The target is a TIGR01244 family protein from Alphaproteobacteria.

Target sequence: MADIRQVSERFWVAPQIQLQDFPQLATQGFQHIINNRPDGESPDQPTSAASAAAAQAAGMTYLHAPFVGHPTADAVRAVLNASGKTLAYCRSGTRSVTAWAMSEASQGEEAQFIVEAASDAGYNLASMSNLLKQLGAK

Starting nanobody, numbered sequentially along the chain: EVQLVESGGGLVQPGGSLRLSCTASGMDFLFLRMGWYRQAPGNQRELAATIFAAGRTDYADSVKGRFTISRDKNTVYLQMNSLKPEDTAVYYCHLFVLSGSGGLYEYWGQGTQVTVSS

Folding the sequences together gives this model.
């Protein structure tokens, strides 16, 4: 089963999701899947096209918003636009939690709460605290 | 390339009102923060008002209650009421954005003069 980690009431992040795990995510009530991983990062990585088919066959929406380095506008916008129980993933979850953190900051959440929620999920975003405040976090 | 078009400055008597606007265009980006800074002669540029993507606003104490910042898509507005001579300055539009290809950038307008004088 995928290693999913909650960062807010309705938003979760994970490392790479395998094709066979999408049906179980749907039974857990996930409505939206965001894939932040570019195709071809690993030889055994499912393609975005195959993952889209698996997620959609299980009744979930799927959005490919890949990036390396800094999140793109599309990746942050994907988080902002998600309504309902959402899972975002990449190779380790770090890119996905980073896009989530920037979305929360842009909405004025406290930087300390963002960093602590990420830490509770296993991701260290402490070095982003000043950037999060510049983006709008308290 | 981002282009900023500022308008709305001018000469007004004390107690009057002006509305500044700044429209951003030219690339795919996500607005994170938009705002207005001002610079009076001989002074450093200072923040007047800021609006964040989700609508939170911050104001300098000197303008709080008199100025209102708002945003409609790619345009930011500053409604300036009850203007005082000390509000006389060049007002600069400021954008802080996340680009479509990734990366954080800030852009400044050319500035628009506001003069409050009897």
């Amino acid at each position: 089963m995928a290693d999913i980690r909650q960062v807010s009431e309705r938003f979760w992040v994970a490392p790479q999701i395998q094709l066979q795990d999408f049906p179980q995510l749907a039974t857990q009530g996930f409505q939206h899947i965001i894939n932040n991983r570019p195709d071809g990062e690993s030889p055994d990585q499912p393609t975005s096209a195959a993952s889209a088919a698996a997620a959609q066959a299980a009744g979930m929406t799927y959005l490919h918003a890949p990036f390396v380095g800094h999140p793109t506008a599309d990746a942050v916008r994907a988080v902002l636009n998600a309504s309902g129980k959402t899972l975002a993933y990449c190779r380790s979850g770090t890119r996905s939690v980073t896009a989530w953190a920037m979305s929360e900051a842009s909405q004025g959440e406290e930087a300390q709460f963002i960093v602590e929620a990420a830490s509770d999920a296993g991701y260290n975003l402490a070095s982003m605290s000043n950037l999060l405040k510049q983006l709008g976090a308290k | 390339e981002v282009q900023l078009v500022e308008s709305g400055g001018g000469l007004v008597q004390p107690g009057g009102s002006l509305r500044l606007s700044c429209t951003a265009s030219g690339m795919d980006f996500l607005f994170l923060r938009m705002g207005w800074y001002r610079q009076a002669p001989g002074n450093q540029r200072e923040l007047a008002a800021t609006i964040f993507a989700a609508g939170r606003t911050d104001y300098a104490d000197s303008v709080k209650g008199r100025f209102t910042i708002s945003r409609d898509k790619n345009t930011v507005y500053l409604q300036m009421n009850s203007l005082k001579p000390e509000d006389t300055a060049v007002y600069y539009c400021h954008l802080f954005v996340l680009s479509g290809s990734g990366g954080l950038y800030e852009y400044w307008g050319q500035g628009t003069q506001v003069t409050v004088s009897s």

Nothing here was measured: all structures and effects on binding are a model's predictions.

## Trial 1: position 52

With the starting nanobody as the template, what does F52N in CDR2 do?

Result: It underperforms in silico. F52 rests against the target's L135 and G136, whereas the N52 variant has no reliable pose. Giving up that nonpolar contact, with no other change to compensate, probably explains the loss.

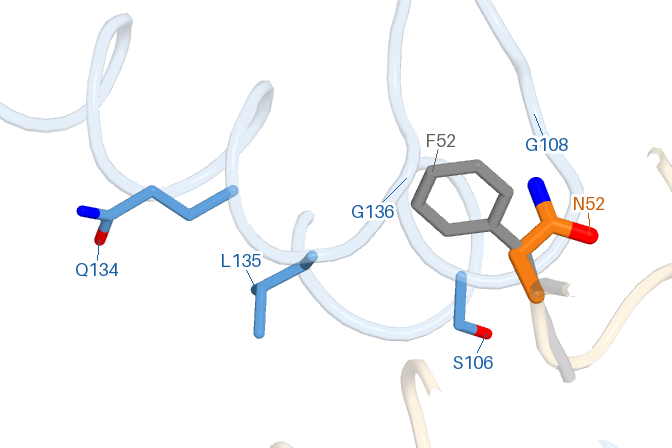
F52N near target L135 and G136, with the old side chain gray, the new one orange and target residues blue. The close-ups each come from a single predicted structure, whose polar contacts are dashed; the text follows the consensus of the predictions, so the two can differ.

## Trial 2: position 98

How does L98Q in CDR3 fare?

Result: The variant ranks worse. L98 lies against a largely nonpolar target patch of P71, T72, A73, V76 and M102. With glutamine the binder cannot be placed confidently, perhaps because the patch offers an amide few hydrogen-bond partners.

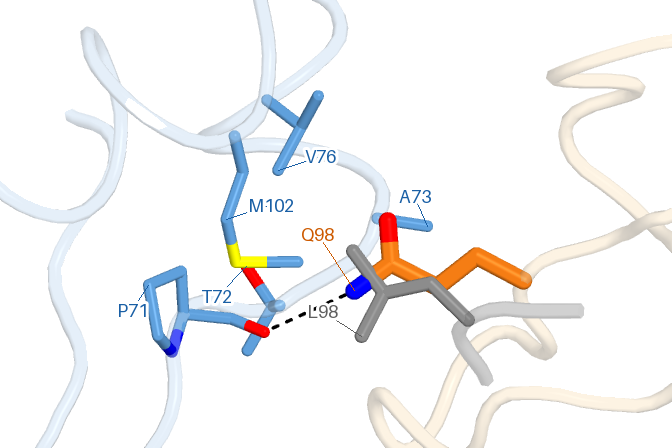
L98Q beside target P71, T72, A73, V76 and M102.

## Trial 3: position 29

What follows from F29Y in CDR1?

Result: The ranking is essentially unchanged, so the template stays. Both residues hydrogen-bond to target R77 through their backbone, which presumably makes the added hydroxyl unimportant.

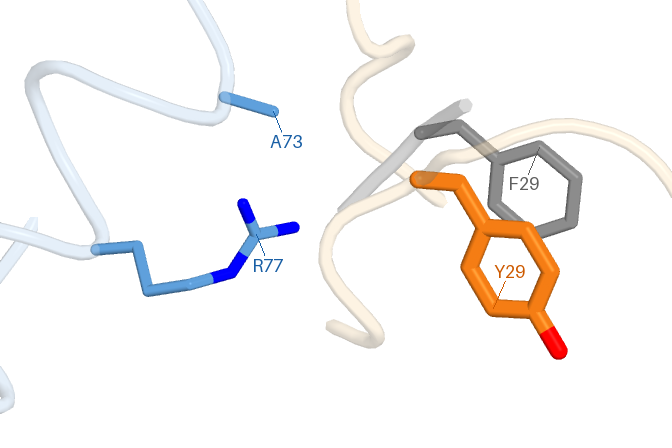
F29Y near target A73 and R77.

## Trial 4: position 98

What is the effect of L98F in CDR3?

Result: The edit is computed to be unfavorable. Leucine's fit against the target patch around V76 and M102 gives way to an uncertain pose. Phenylalanine is also hydrophobic, so its larger, rigid ring is the likely problem.

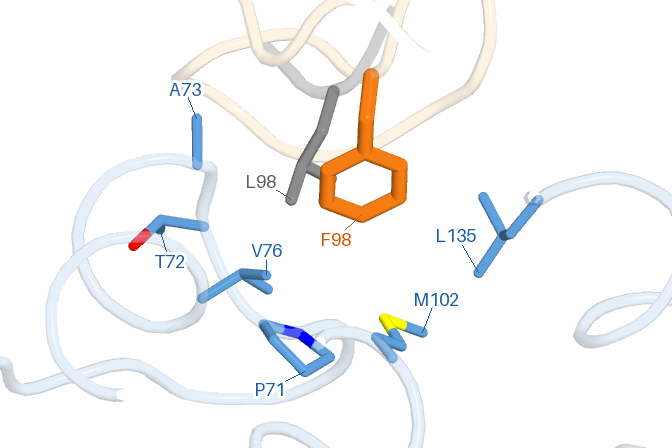
L98F beside target P71, A73, V76, M102 and L135.

## Trial 5: position 32

How does L32R in CDR1 compare with the template?

Result: It ranks worse. L32 meets target L135, leucine against leucine, while arginine yields no dependable pose. A long, charged side chain is probably a poor partner for this hydrophobic spot on a target helix.

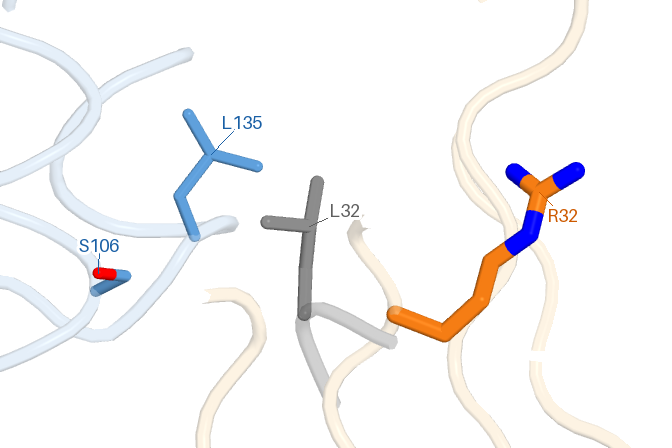
L32R near target S106 and L135.

## Trial 6: position 104

What does L104G in CDR3 do?

Result: This variant underperforms in silico. L104 contacts target L131, and with glycine the pose is unresolved. Removing the side chain sacrifices that packing and may also loosen the binder's loop.

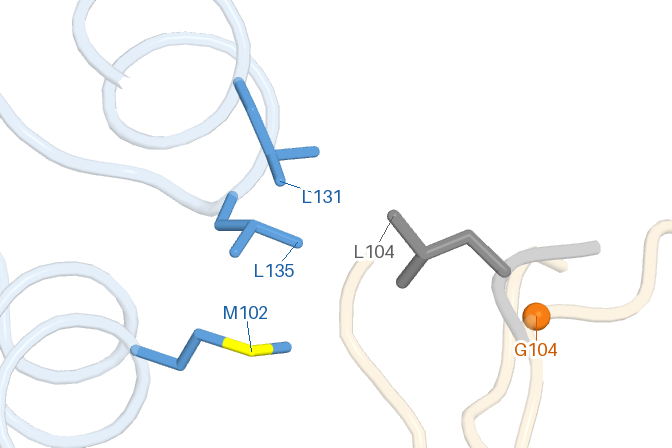
L104G near target M102, L131 and L135.

## Trial 7: position 98

How does L98N in CDR3 fare?

Result: It ranks below the template. Leucine's contacts with the target patch around A73 and V76 are replaced by no trustworthy pose. Asparagine is roughly leucine's shape but polar, suggesting that the site needs hydrophobicity as well as fit.

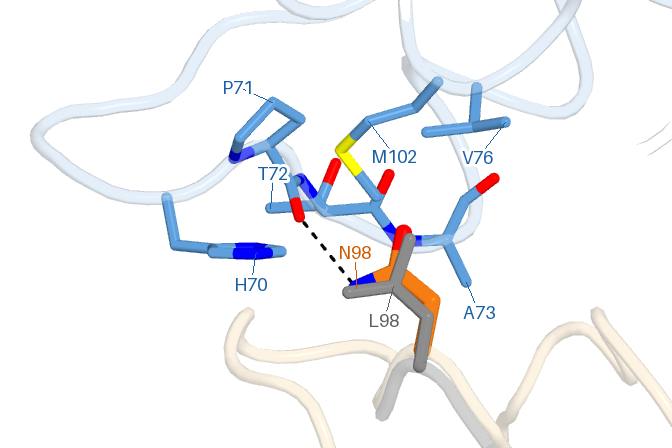
L98N beside target P71, T72, A73, V76 and M102.

## Trial 8: position 98

What follows from L98I in CDR3?

Result: It outperforms the template in silico and takes its place. I98 keeps leucine's contacts with target T72, A73, V76 and M102, though not P71, and binder L104 gains contact with target L135. Isoleucine preserves size and hydrophobicity, and its branch nearer the backbone may seat the loop better.

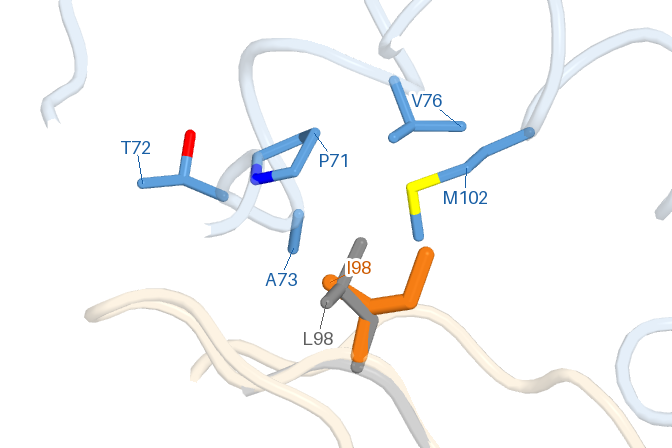
L98I beside target P71, T72, A73, V76 and M102.

## Trial 9: positions 33, 99 and 100

What happens when R33E in CDR1 joins S99V and G100I in CDR3?

Result: The combination ranks far worse. In the template, R33 hydrogen-bonds to the backbone of target Q134, S99 makes a backbone-to-backbone bond with target A73, and G100 grazes target T72 and A73. The variant has no reliable pose. Glutamate cannot donate a hydrogen bond as arginine does, and two branched residues could distort the loop, but no single edit can be blamed.

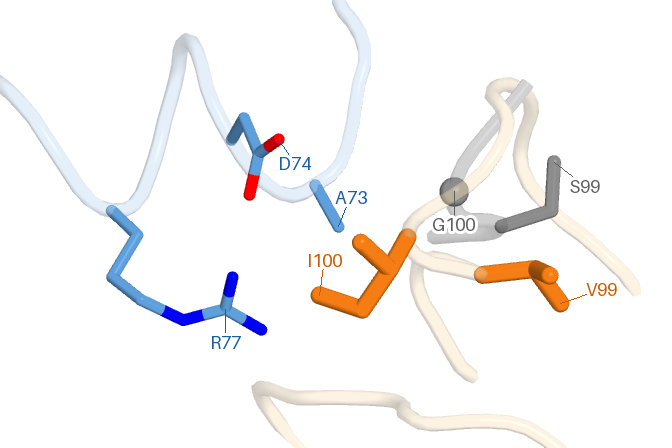
G100I and S99V laid onto the template's pose, near target A73, D74 and R77.

## Trial 10: positions 52, 53 and 100

What happens when F52N and A53I in CDR2 join G100Q in CDR3?

Result: Together they are computed to be favorable, and all three enter the template. N52 trades phenylalanine's packing on target L135 and G136 for a hydrogen bond to the backbone of target Q107. Where A53 only brushed target S106, I53 reaches L80, S106 and Q107. Q100 hydrogen-bonds to target D74, unlike the glycine it replaces.

Elsewhere, binder R56 loses its bond to target G136, binder I98 leaves target M102, and binder D28 is no longer close to the like charge of target D74. F52N was unfavorable alone, so its effect appears to depend on context, and the gain belongs to the set.

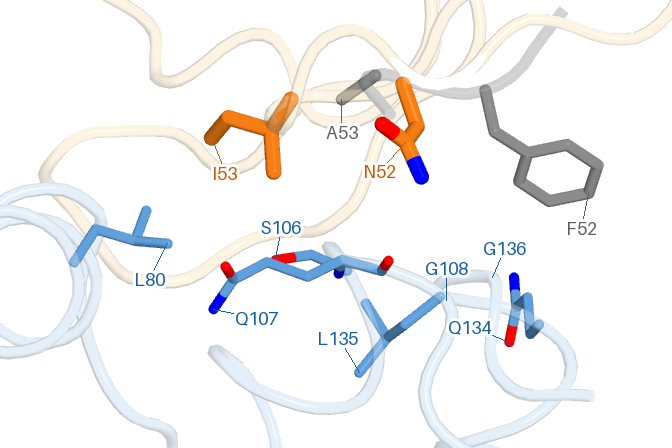
F52N and A53I near target L80, S106, Q107, L135 and G136.

## Trial 11: position 96

What is the effect of F96V in CDR3?

Result: It underperforms in silico by a wide margin. F96 lies against target Q134 and L135, while V96 makes no lasting target contact, and binder R33 loses its bond to Q134. New contacts from binder L32 to target S106 and L135, and from binder I98 to target M102, do not compensate. Valine seems too short to replace the ring.

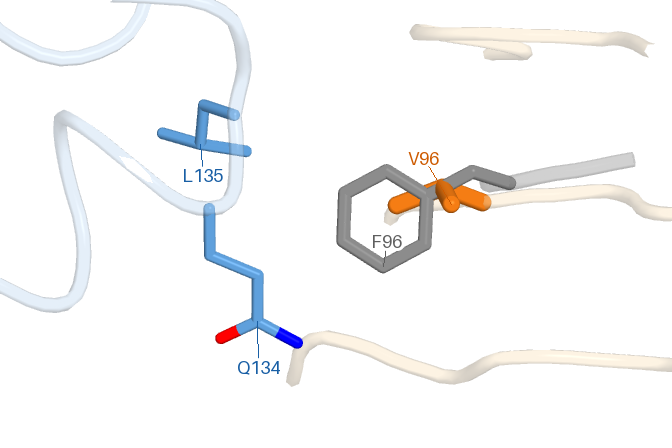
F96V beside target Q134 and L135.

## Trial 12: position 102

How does G102L in CDR3 compare with the template?

Result: It ranks far worse. The backbone of binder G102 hydrogen-bonds to H70 in a target loop, and leucine leaves the pose uncertain. That close approach may need glycine's small size or its unusual backbone freedom.

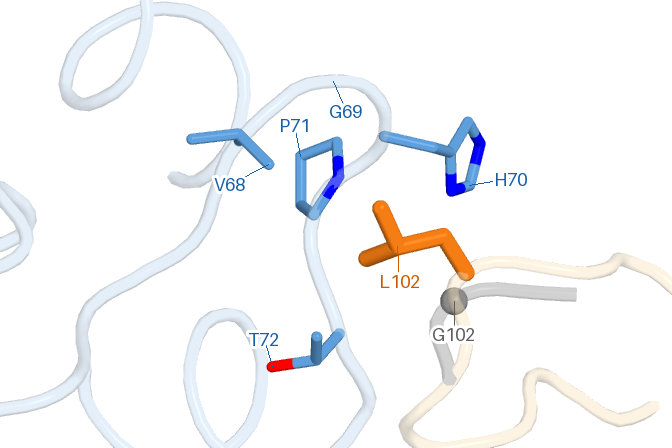
G102L laid onto the template's pose, near target H70, P71 and T72.

## Trial 13: position 106

What does E106D in CDR3 do?

Result: The variant ranks better and becomes the template. Neither binder residue touches the target steadily, and the only new feature is that binder D28 again sits near the like charge of target D74. The contacts do not explain the gain.

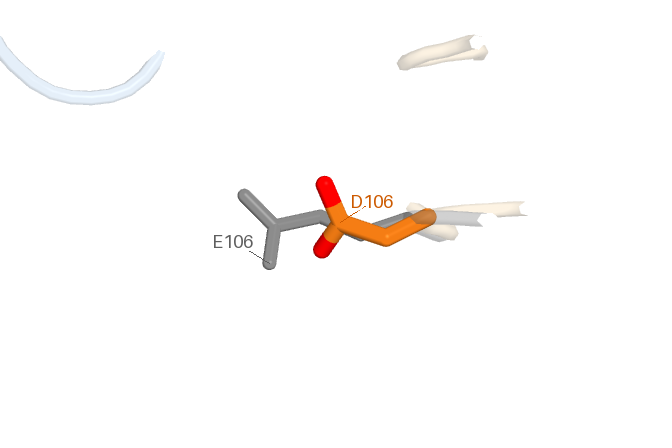
E106D, with no target residue close enough to be drawn.

## Trial 14: position 28

How does D28G in CDR1 fare?

Result: The edit is computed to be favorable and is carried forward. D28 forms a salt bridge with target R77 but also sits near the negative target D74, whereas G28 only skims target A73 and R77. Binder I53 loses contact with target Q107, and binder Q100 loses its bond to D74. Relief of charge repulsion, or a freer backbone, may outweigh these losses and the missing salt bridge.

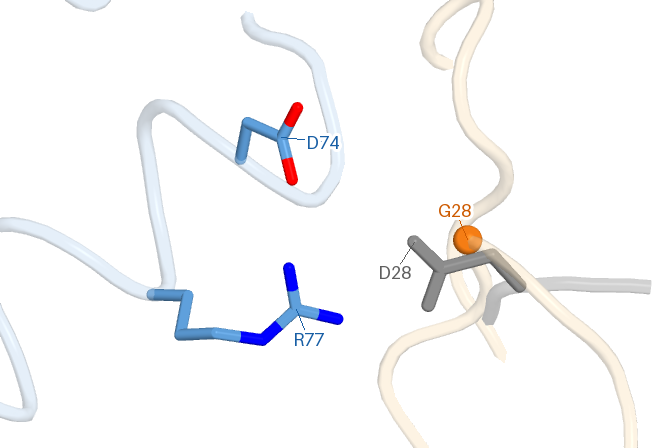
D28G near target D74 and R77.

## Trial 15: positions 33, 102 and 104

What happens when R33L in CDR1 joins G102V and L104K in CDR3?

Result: The set is computed to be strongly unfavorable. In the template, R33 now bonds to the backbone of target L135, G102 bonds to target H70, and L104 rests on target L135. The variant cannot be placed with confidence. Losing a hydrogen-bond donor, crowding the glycine site and putting charge against a leucine could each contribute, but their shares are unknown.

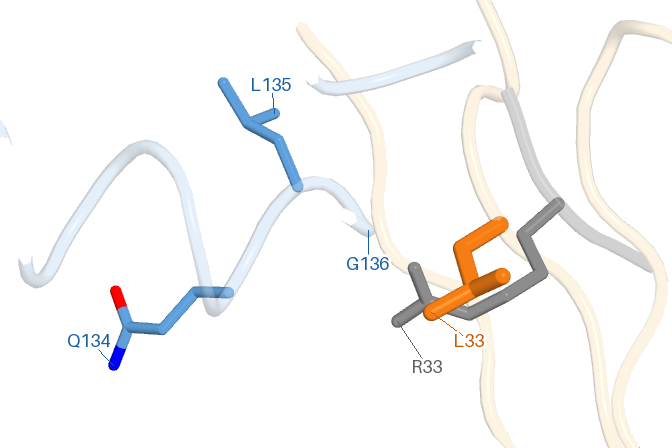
R33L near target Q134, L135 and G136.

## Trial 16: position 102

What follows from G102D in CDR3?

Result: It ranks far below the template. Glycine's backbone bond to target H70 gives way to an unreliable pose. Since both aspartate and leucine fare badly here, the likely trouble is having a side chain at all, whatever its polarity.

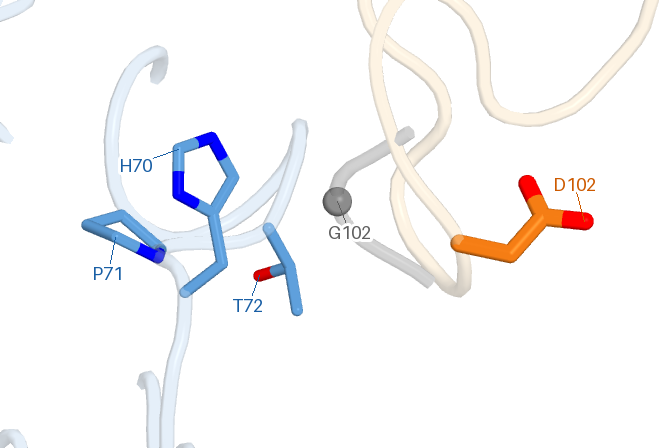
G102D laid onto the template's pose, near target H70, P71 and T72.

## What the target wants

The best design overall comes from trial 14 and carries D28G, F52N, A53I, L98I, G100Q and E106D. It ranks far better than the start, and its interface is predicted with confidence.

Final sequence: EVQLVESGGGLVQPGGSLRLSCTASGMGFLFLRMGWYRQAPGNQRELAATINIAGRTDYADSVKGRFTISRDKNTVYLQMNSLKPEDTAVYYCHLFVISQSGGLYDYWGQGTQVTVSS

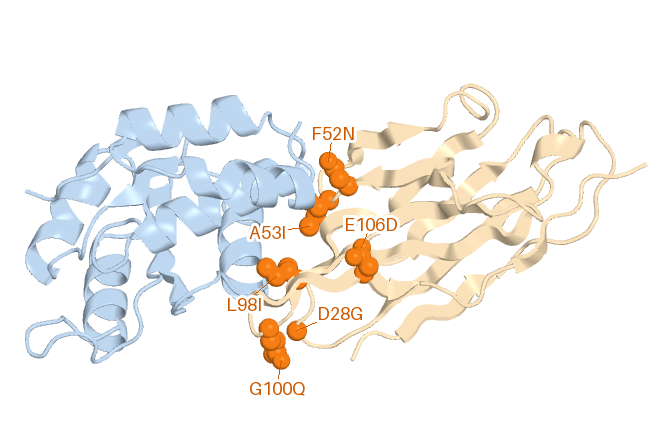
The whole final complex, with the target pale blue, the binder pale orange and the changed side chains as orange spheres.

The predictions favor hydrophobic side chains of suitable shape against the target's helices and neighboring loop. Binder F96 covers target Q134 and L135, and binder L104 also meets L135. Binder I98, preferred to leucine, sits on target T72 and A73. Binder L30, never varied, lies along target A73, V76, R77 and L80, while binder L32 and I53 meet target S106, with I53 also reaching L80.

Hydrogen bonds involving backbone atoms complete the modelled interface. Binder F29, S99 and G102 use their own backbones to reach target R77, A73 and H70, respectively, and position 29 tolerates tyrosine. Binder R33, N52 and R56 bond to the backbones of target L135, Q107 and G108. N52 is favored only in combination with I53 and Q100, and aspartate is preferred to glutamate at binder position 106 for no evident reason.

On the binder, the predictions argue against polar or aromatic replacements at 98, shrinking F96 or L104, arginine at 32 and replacing G102. Replacing R33 is also suspect, though it was tried only alongside other edits. At 28, glycine is favored over an aspartate that lies near target D74, even at the cost of a salt bridge.